# Tuning a minibinder against a putative Imperialibacter enzyme

The starting design was a 65-residue minibinder that laid two helices and a trailing loop against its target, a putative enzyme from Imperialibacter, or possibly one domain of it.

Target sequence: MSDIAVRKIASNEDLEHAFYIRRRVFMEEQKVSEADEYDGLDESSTHFLAFYGSQPAGTARWRYVENNVKLERFAVLVSFRGKGVGKELLKKVMGDVLATVPLGTRVFLHAQVDVVPLYQSHGFVTVGEEFEECNILHIEMEYDTIADFEKISLEIETS

Starting design: QPAGETPAERIRREALEYAREFVRRLREQGITDPAERARLLEEAEAEVRRMLILAIELSDEDDYQ

On the binder's first helix, Leu16, Ala19 and Val23 rested against the target's Ile146, Phe149 and Ile152, while Arg20 and Arg27 formed salt bridges with the target's Asp148 and Glu155. The second helix covered a hydrophobic stretch including the target's Met94, Leu98 and Leu103, and the loop reached the target's Lys87, Ser121 and His122.

Every structure and effect on binding described here was computed, not measured. Each trial altered the working design, meaning the best one so far, and was compared with it.

## Trial 1: p.Val48Ile + p.Ser59Ala

The binder's Val48, on the second helix, touched the target's Leu103. Its loop residue Ser59 hydrogen-bonded to the backbone of the target's Ser121 and lay against His122. Honestly, the double mutant looked like an improvement in the prediction, and it became the working design.

Ile48 reached the target's Phe149 as well as Leu103. Ala59 gave up the serine's bond, stayed beside the target's His122 and made a backbone hydrogen bond to Lys91. Fuller hydrophobic packing or a better-seated loop could explain the gain.

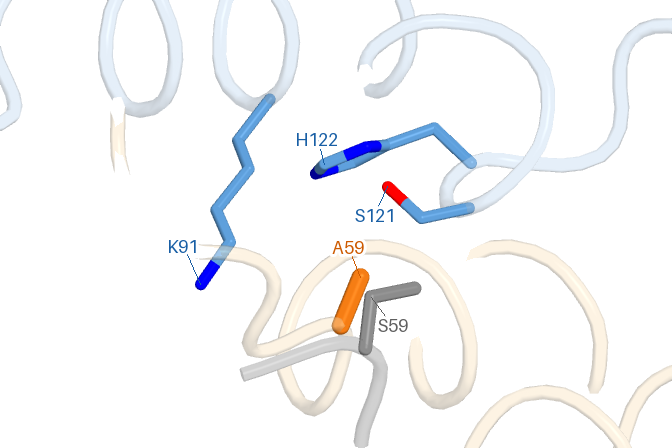
The p.Ser59Ala site with the target's Lys91, Ser121 and His122; close-ups show the old side chain in gray, the new one in orange and target residues in blue. Dashes in these pictures mark polar contacts in a single prediction; the text follows the consensus of the predictions, so the two can differ.

## Trial 2: p.Ala59Ile

The binder's Ala59 sat against the target's His122, its backbone bonded to Lys91. If the binder took on p.Ala59Ile, the model suggested, engagement would be impaired, so alanine stayed.

Ile59 still touched the target's His122 but lost the bond to Lys91. A bulky, branched side chain may have kept the loop from settling closely.

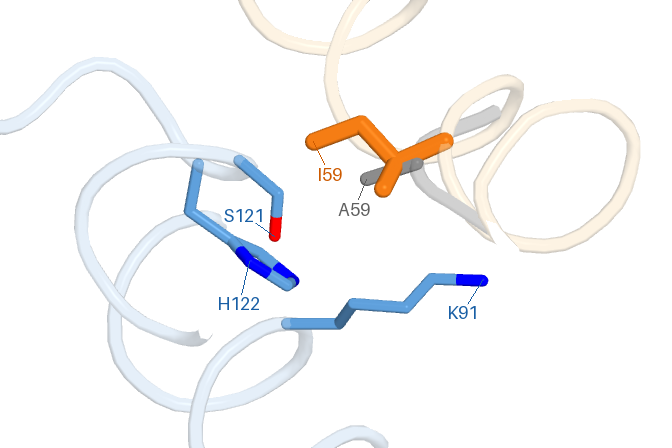
The p.Ala59Ile site with the target's Lys91, Ser121 and His122.

## Trial 3: p.Ile56Lys

The binder's Ile56, late in the second helix, nestled against the target's Lys91 and Met94. With p.Ile56Lys in place, predicted binding was far worse than for the working design, and the substitution was dropped.

The variant could not be placed reliably on the target. Lysine probably brought a positive charge into a greasy contact, next to the target's already positive Lys91.

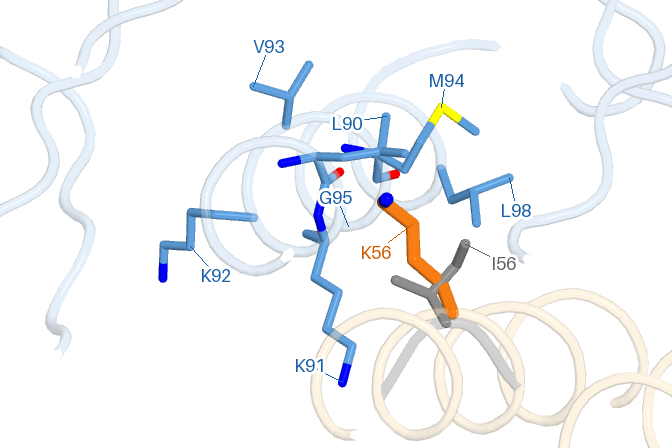
The p.Ile56Lys variant overlaid on the earlier pose, with target residues including Lys91, Met94 and Leu98.

## Trial 4: p.Val23Phe

The binder's Val23, on the first helix, contacted the target's Ile152. Incorporating p.Val23Phe left predicted affinity about the same, and valine was kept.

The ring spread across the target's Phe149, Ile152, Ser153 and Ile156, while the binder's Arg37 lost a hydrogen bond to the target's Ser159. There was apparently room for an aromatic group, but wider contact brought no net benefit.

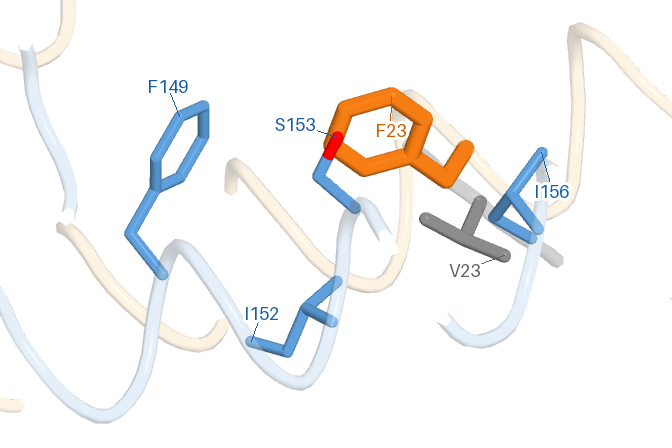
The p.Val23Phe site with the target's Phe149, Ile152, Ser153 and Ile156.

## Trial 5: p.Arg12Thr + p.Leu52Ile

The binder's Arg12, on the first helix, lay over the target's Gly123, and its Leu52, on the second, met the target's Leu98 and Thr145. This mutant looked like a large step backward in predicted binding and was set aside.

No trustworthy bound arrangement emerged. Threonine may have been too short to replace arginine, or isoleucine's branching near the backbone may have disturbed the packing. Neither was tested alone.

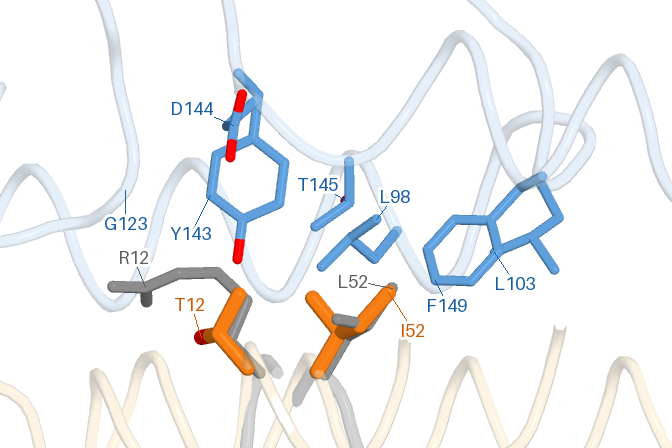
The p.Leu52Ile and p.Arg12Thr sites with target residues including Leu98, Gly123 and Thr145.

## Trial 6: p.Tyr64Phe

Near the end of the binder's loop, Tyr64 touched the target's Leu118. With this substitution, engagement was expected to be preserved, and the working design stood.

Phe64 had no consistent contact with the target, while the binder's Glu57 gained a backbone hydrogen bond to the target's Lys91. The tyrosine's contact seemed dispensable, as might be expected of a mobile tail.

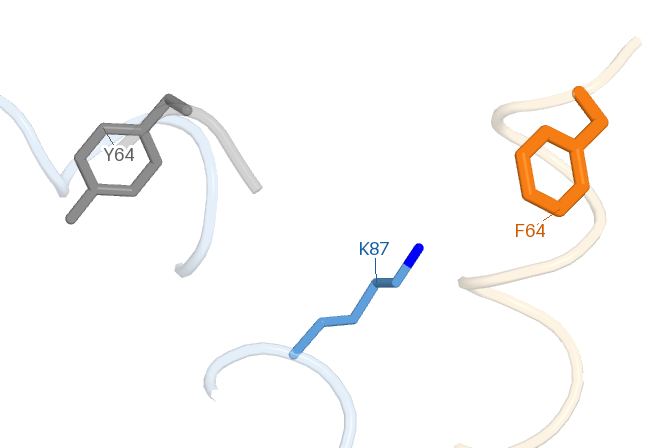
The p.Tyr64Phe site, with the earlier binder overlaid on the new pose, and the target's Lys87.

## Trial 7: p.Arg20Lys

The binder's Arg20, on the first helix, formed a salt bridge with the target's Asp148. With p.Arg20Lys in place, the modelled target was engaged about as well as by the working design, which kept its arginine.

Lys20 lost the bridge and only grazed the target's Ile152, while the binder's Asp63 paired with the target's Lys87. The lost bridge may have been worth little, as is common where water competes for the charges.

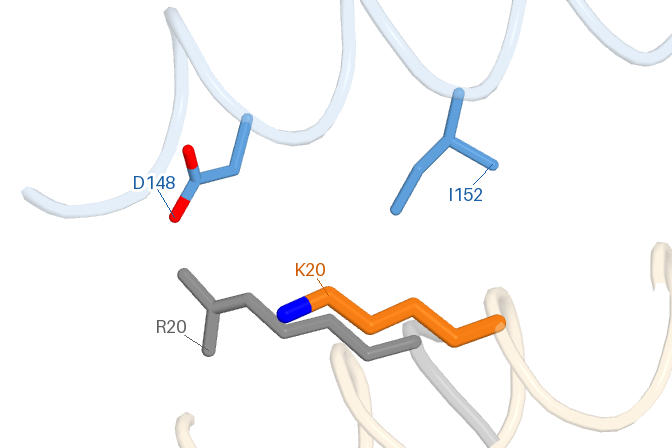
The p.Arg20Lys site with the target's Asp148 and Ile152.

## Trial 8: p.Ile48Tyr + p.Glu57Phe

The binder's Ile48 lay against the target's Leu103 and Phe149, while Glu57, at the end of the second helix, just brushed the target's Lys91. Incorporating both substitutions reduced predicted affinity, and neither was retained.

Tyr48 kept the isoleucine's partners and added the target's Ala147, and Phe57 made a backbone hydrogen bond to the target's Lys91. The binder's Arg37 lost its bond to the target's Ser159. These contacts did not clearly explain the decline, though either ring might have been an awkward fit.

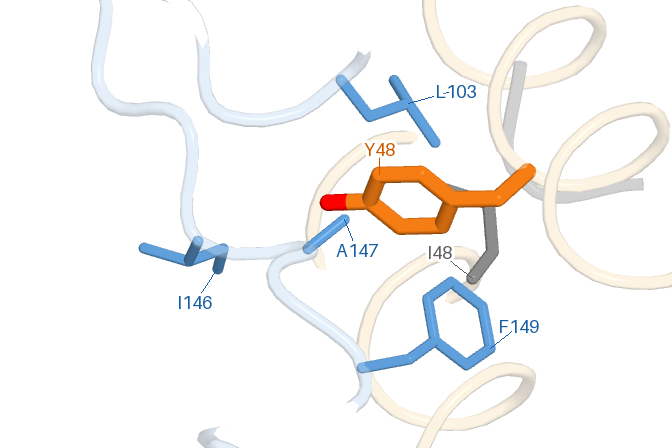
The p.Ile48Tyr site with the target's Leu103, Ile146, Ala147 and Phe149.

## Trial 9: p.Glu57Gln

The binder's Glu57 made only glancing contact with the target's Lys91. The p.Glu57Gln mutant looked like an improvement in modelled binding and became the working design.

Gln57 formed a backbone hydrogen bond to the target's Lys91, and the binder's Leu52 gained contact with the target's Phe149. Glutamate and phenylalanine had made that bond in other variants, so it was unlikely to be the whole explanation. A neutral, polar side chain may have suited this helix end better.

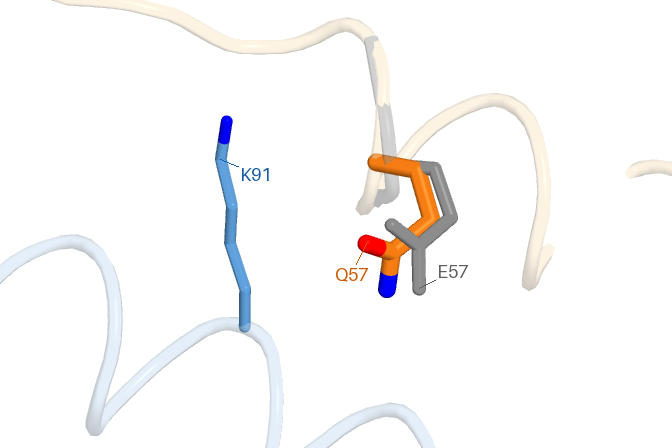
The p.Glu57Gln site with the target's Lys91.

## Trial 10: p.Ala15Asp

The binder's Ala15, on the first helix, skimmed the target's Phe149. If the binder took on p.Ala15Asp, its engagement was predicted to be severely impaired, so alanine remained.

The model found no dependable way to seat this variant. Aspartate probably forced a charge into a tight, nonpolar space, and it also favors helices less than alanine does. A residue with little target contact can still be hard to replace.

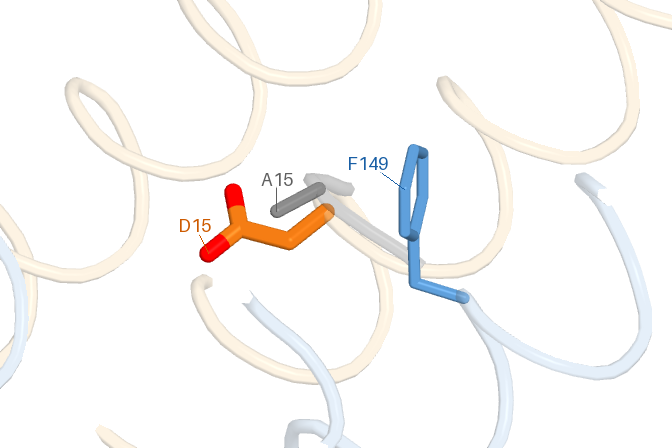
The p.Ala15Asp site with the target's Phe149.

## Trial 11: p.Leu16Gln + p.Leu52Tyr

The binder's Leu16 touched the target's Thr145, Asp148 and Phe149, and its Leu52 touched the target's Leu98 and Phe149. With both substitutions in place, predicted engagement roughly matched that of the working design, which was left unchanged.

Gln16 hydrogen-bonded to the target's Asp148. Tyr52 lay against the target's Leu98 and Thr145 and bonded to the latter's backbone. Meanwhile the binder's Arg12 and Ala19 lost contact with the target's Gly123 and Ile152, respectively. New polar bonds may have merely offset lost packing.

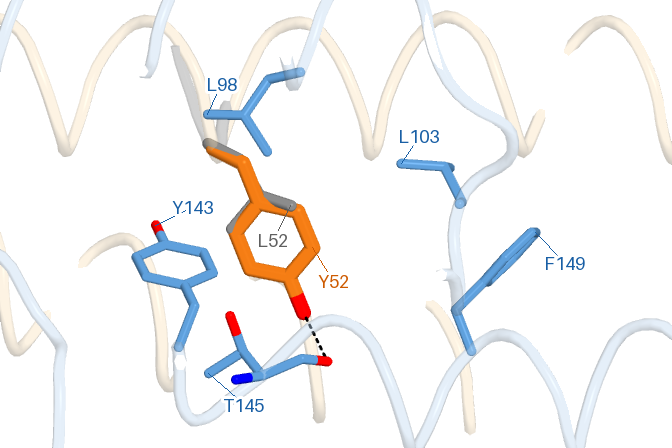
The p.Leu52Tyr site with the target's Leu98, Leu103, Tyr143, Thr145 and Phe149.

## Trial 12: p.Leu41Val

Early in the second helix, the binder's Leu41 leaned on the target's Ile156. Incorporating p.Leu41Val did not appreciably alter computed affinity, and leucine stayed.

Val41 still reached the target's Ile156, suggesting that a smaller hydrophobic side chain sufficed.

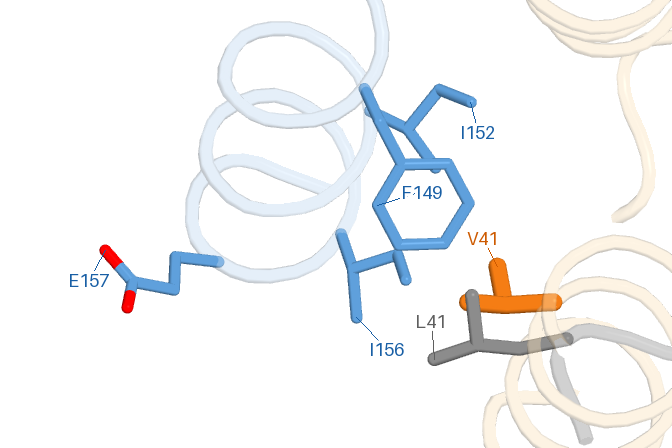
The p.Leu41Val site with the target's Phe149, Ile152, Ile156 and Glu157.

## Trial 13: p.Ile48Val + p.Glu61Lys

The binder's Ile48 contacted the target's Leu103 and Phe149, whereas its loop residue Glu61 had no regular partner. Honestly, this mutant looked like a step backward in the prediction, and it was discarded.

Val48 kept both neighbors, and Lys61 found no lasting contact. The binder's Ile53 lost touch with the target's Ala99, and its Gln57 lost the bond to the target's Lys91. Looser packing or the charge reversal could have shifted the helix.

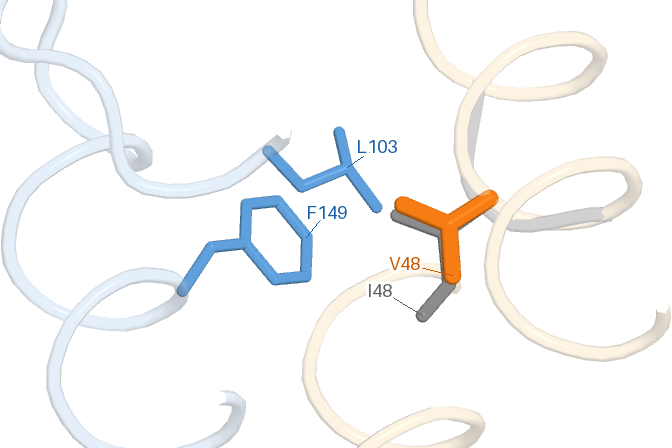
The p.Ile48Val site with the target's Leu103 and Phe149.

## Trial 14: p.Ile48Val + p.Gln57Glu

The binder's Ile48 again started against the target's Leu103 and Phe149, with Gln57 bonded through its backbone to the target's Lys91. If the binder returned to both original residues, engagement was expected to suffer, so the working design was kept.

Both positions held the same partners, so the contacts offered no explanation. Undoing the gain of trial 9 might have been enough, which left the separate value of Ile48 uncertain.

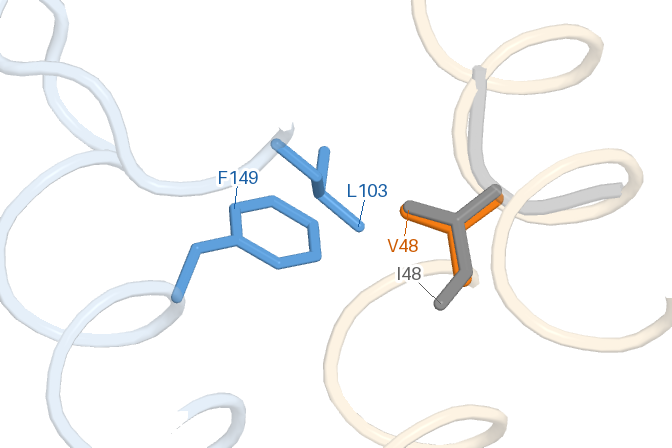
The p.Ile48Val site, shown with the target's Leu103 and Phe149.

## Trial 15: p.Arg20Ala

In the working design, the binder's Arg20 now rested against the target's Ile152. With p.Arg20Ala in place, the target was predicted to be engaged about as well as before, and arginine was retained.

Ala20 scarcely reached the target's Ile152. Together with the lysine variant, this suggested that neither length nor charge mattered much here.

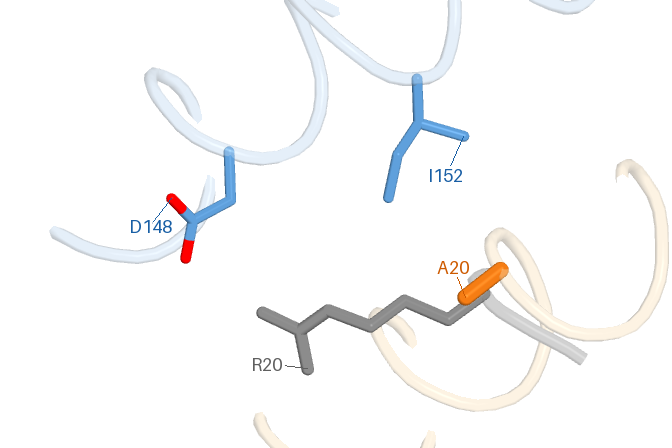
The p.Arg20Ala site with the target's Asp148 and Ile152.

## Trial 16: p.Leu16His

The binder's Leu16, on the first helix, met the target's Thr145, Asp148 and Phe149. Incorporating p.Leu16His boosted predicted affinity, and the substitution was adopted.

His16 settled against the target's Ile146 instead. On the binder's second helix, Arg37, Leu41 and Ala44 gained contact with the target's Ile156, Ser153 and Phe149, respectively, while Ala19, Val23 and Leu52 each lost some packing. The flat, polar ring may have suited this mixed surface and let the helices reseat slightly.

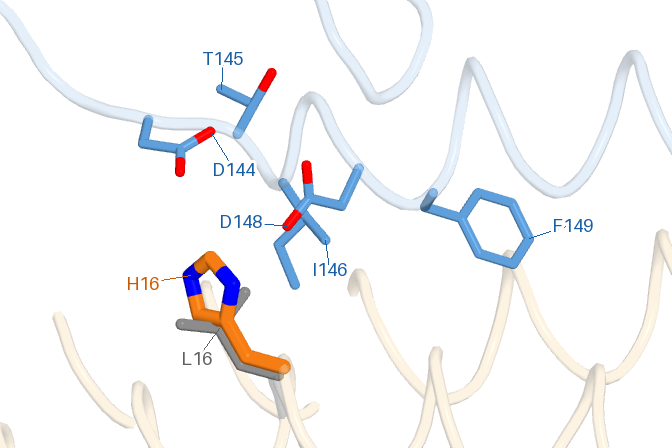
The p.Leu16His site with the target's Asp144, Thr145, Ile146, Asp148 and Phe149.

## The final design

The best design carried p.Leu16His + p.Val48Ile + p.Glu57Gln + p.Ser59Ala. Its predicted binding was far better than that of the start, and its interface was modelled with confidence.

Final design: QPAGETPAERIRREAHEYAREFVRRLREQGITDPAERARLLEEAEAEIRRMLILAIQLADEDDYQ

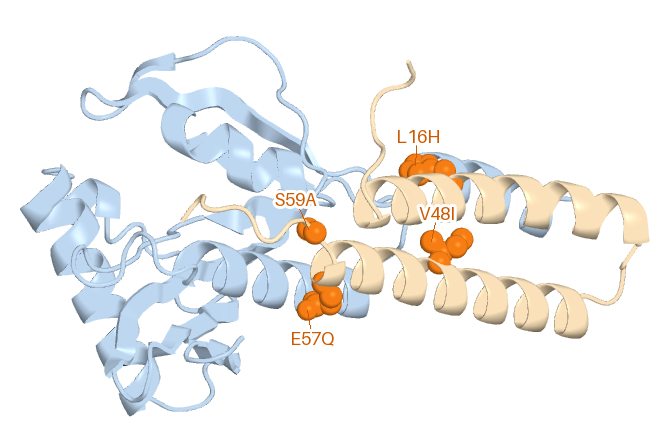
The final complex, with the target in pale blue, the binder in pale orange and side chains that differ from the start as orange spheres.

## What this target wants from a binder

The predictions favored hydrophobic cover for two parts of the target. The binder's Ile48, Leu52, Ile53 and Ile56 covered the region around the target's Met94, Leu98, Leu103 and Ile146. Its Ala19, Phe22, Val23, Leu26 and Leu41 lined the target helix bearing Phe149, Ile152 and Ile156. Polar links included the binder's Arg49, bonded to the backbone of the target's Leu98 and Val101, and its Arg27, paired with the target's Glu155, though neither was varied.

Elsewhere on the binder, the models favored histidine at 16, neutral glutamine at 57 and a small residue at 59, with backbone bonds from this last region to the target's Lys91. Isoleucine at 48 was consistent with the results but never tested alone. Positions 20, 23, 41 and 64 tolerated the replacements tried, without gain.

Above all, the predictions argued against aspartate at binder position 15, lysine at 56, and the pairing of Thr12 with Ile52. They also disfavored isoleucine at 59 and the pairing of Tyr48 with Phe57.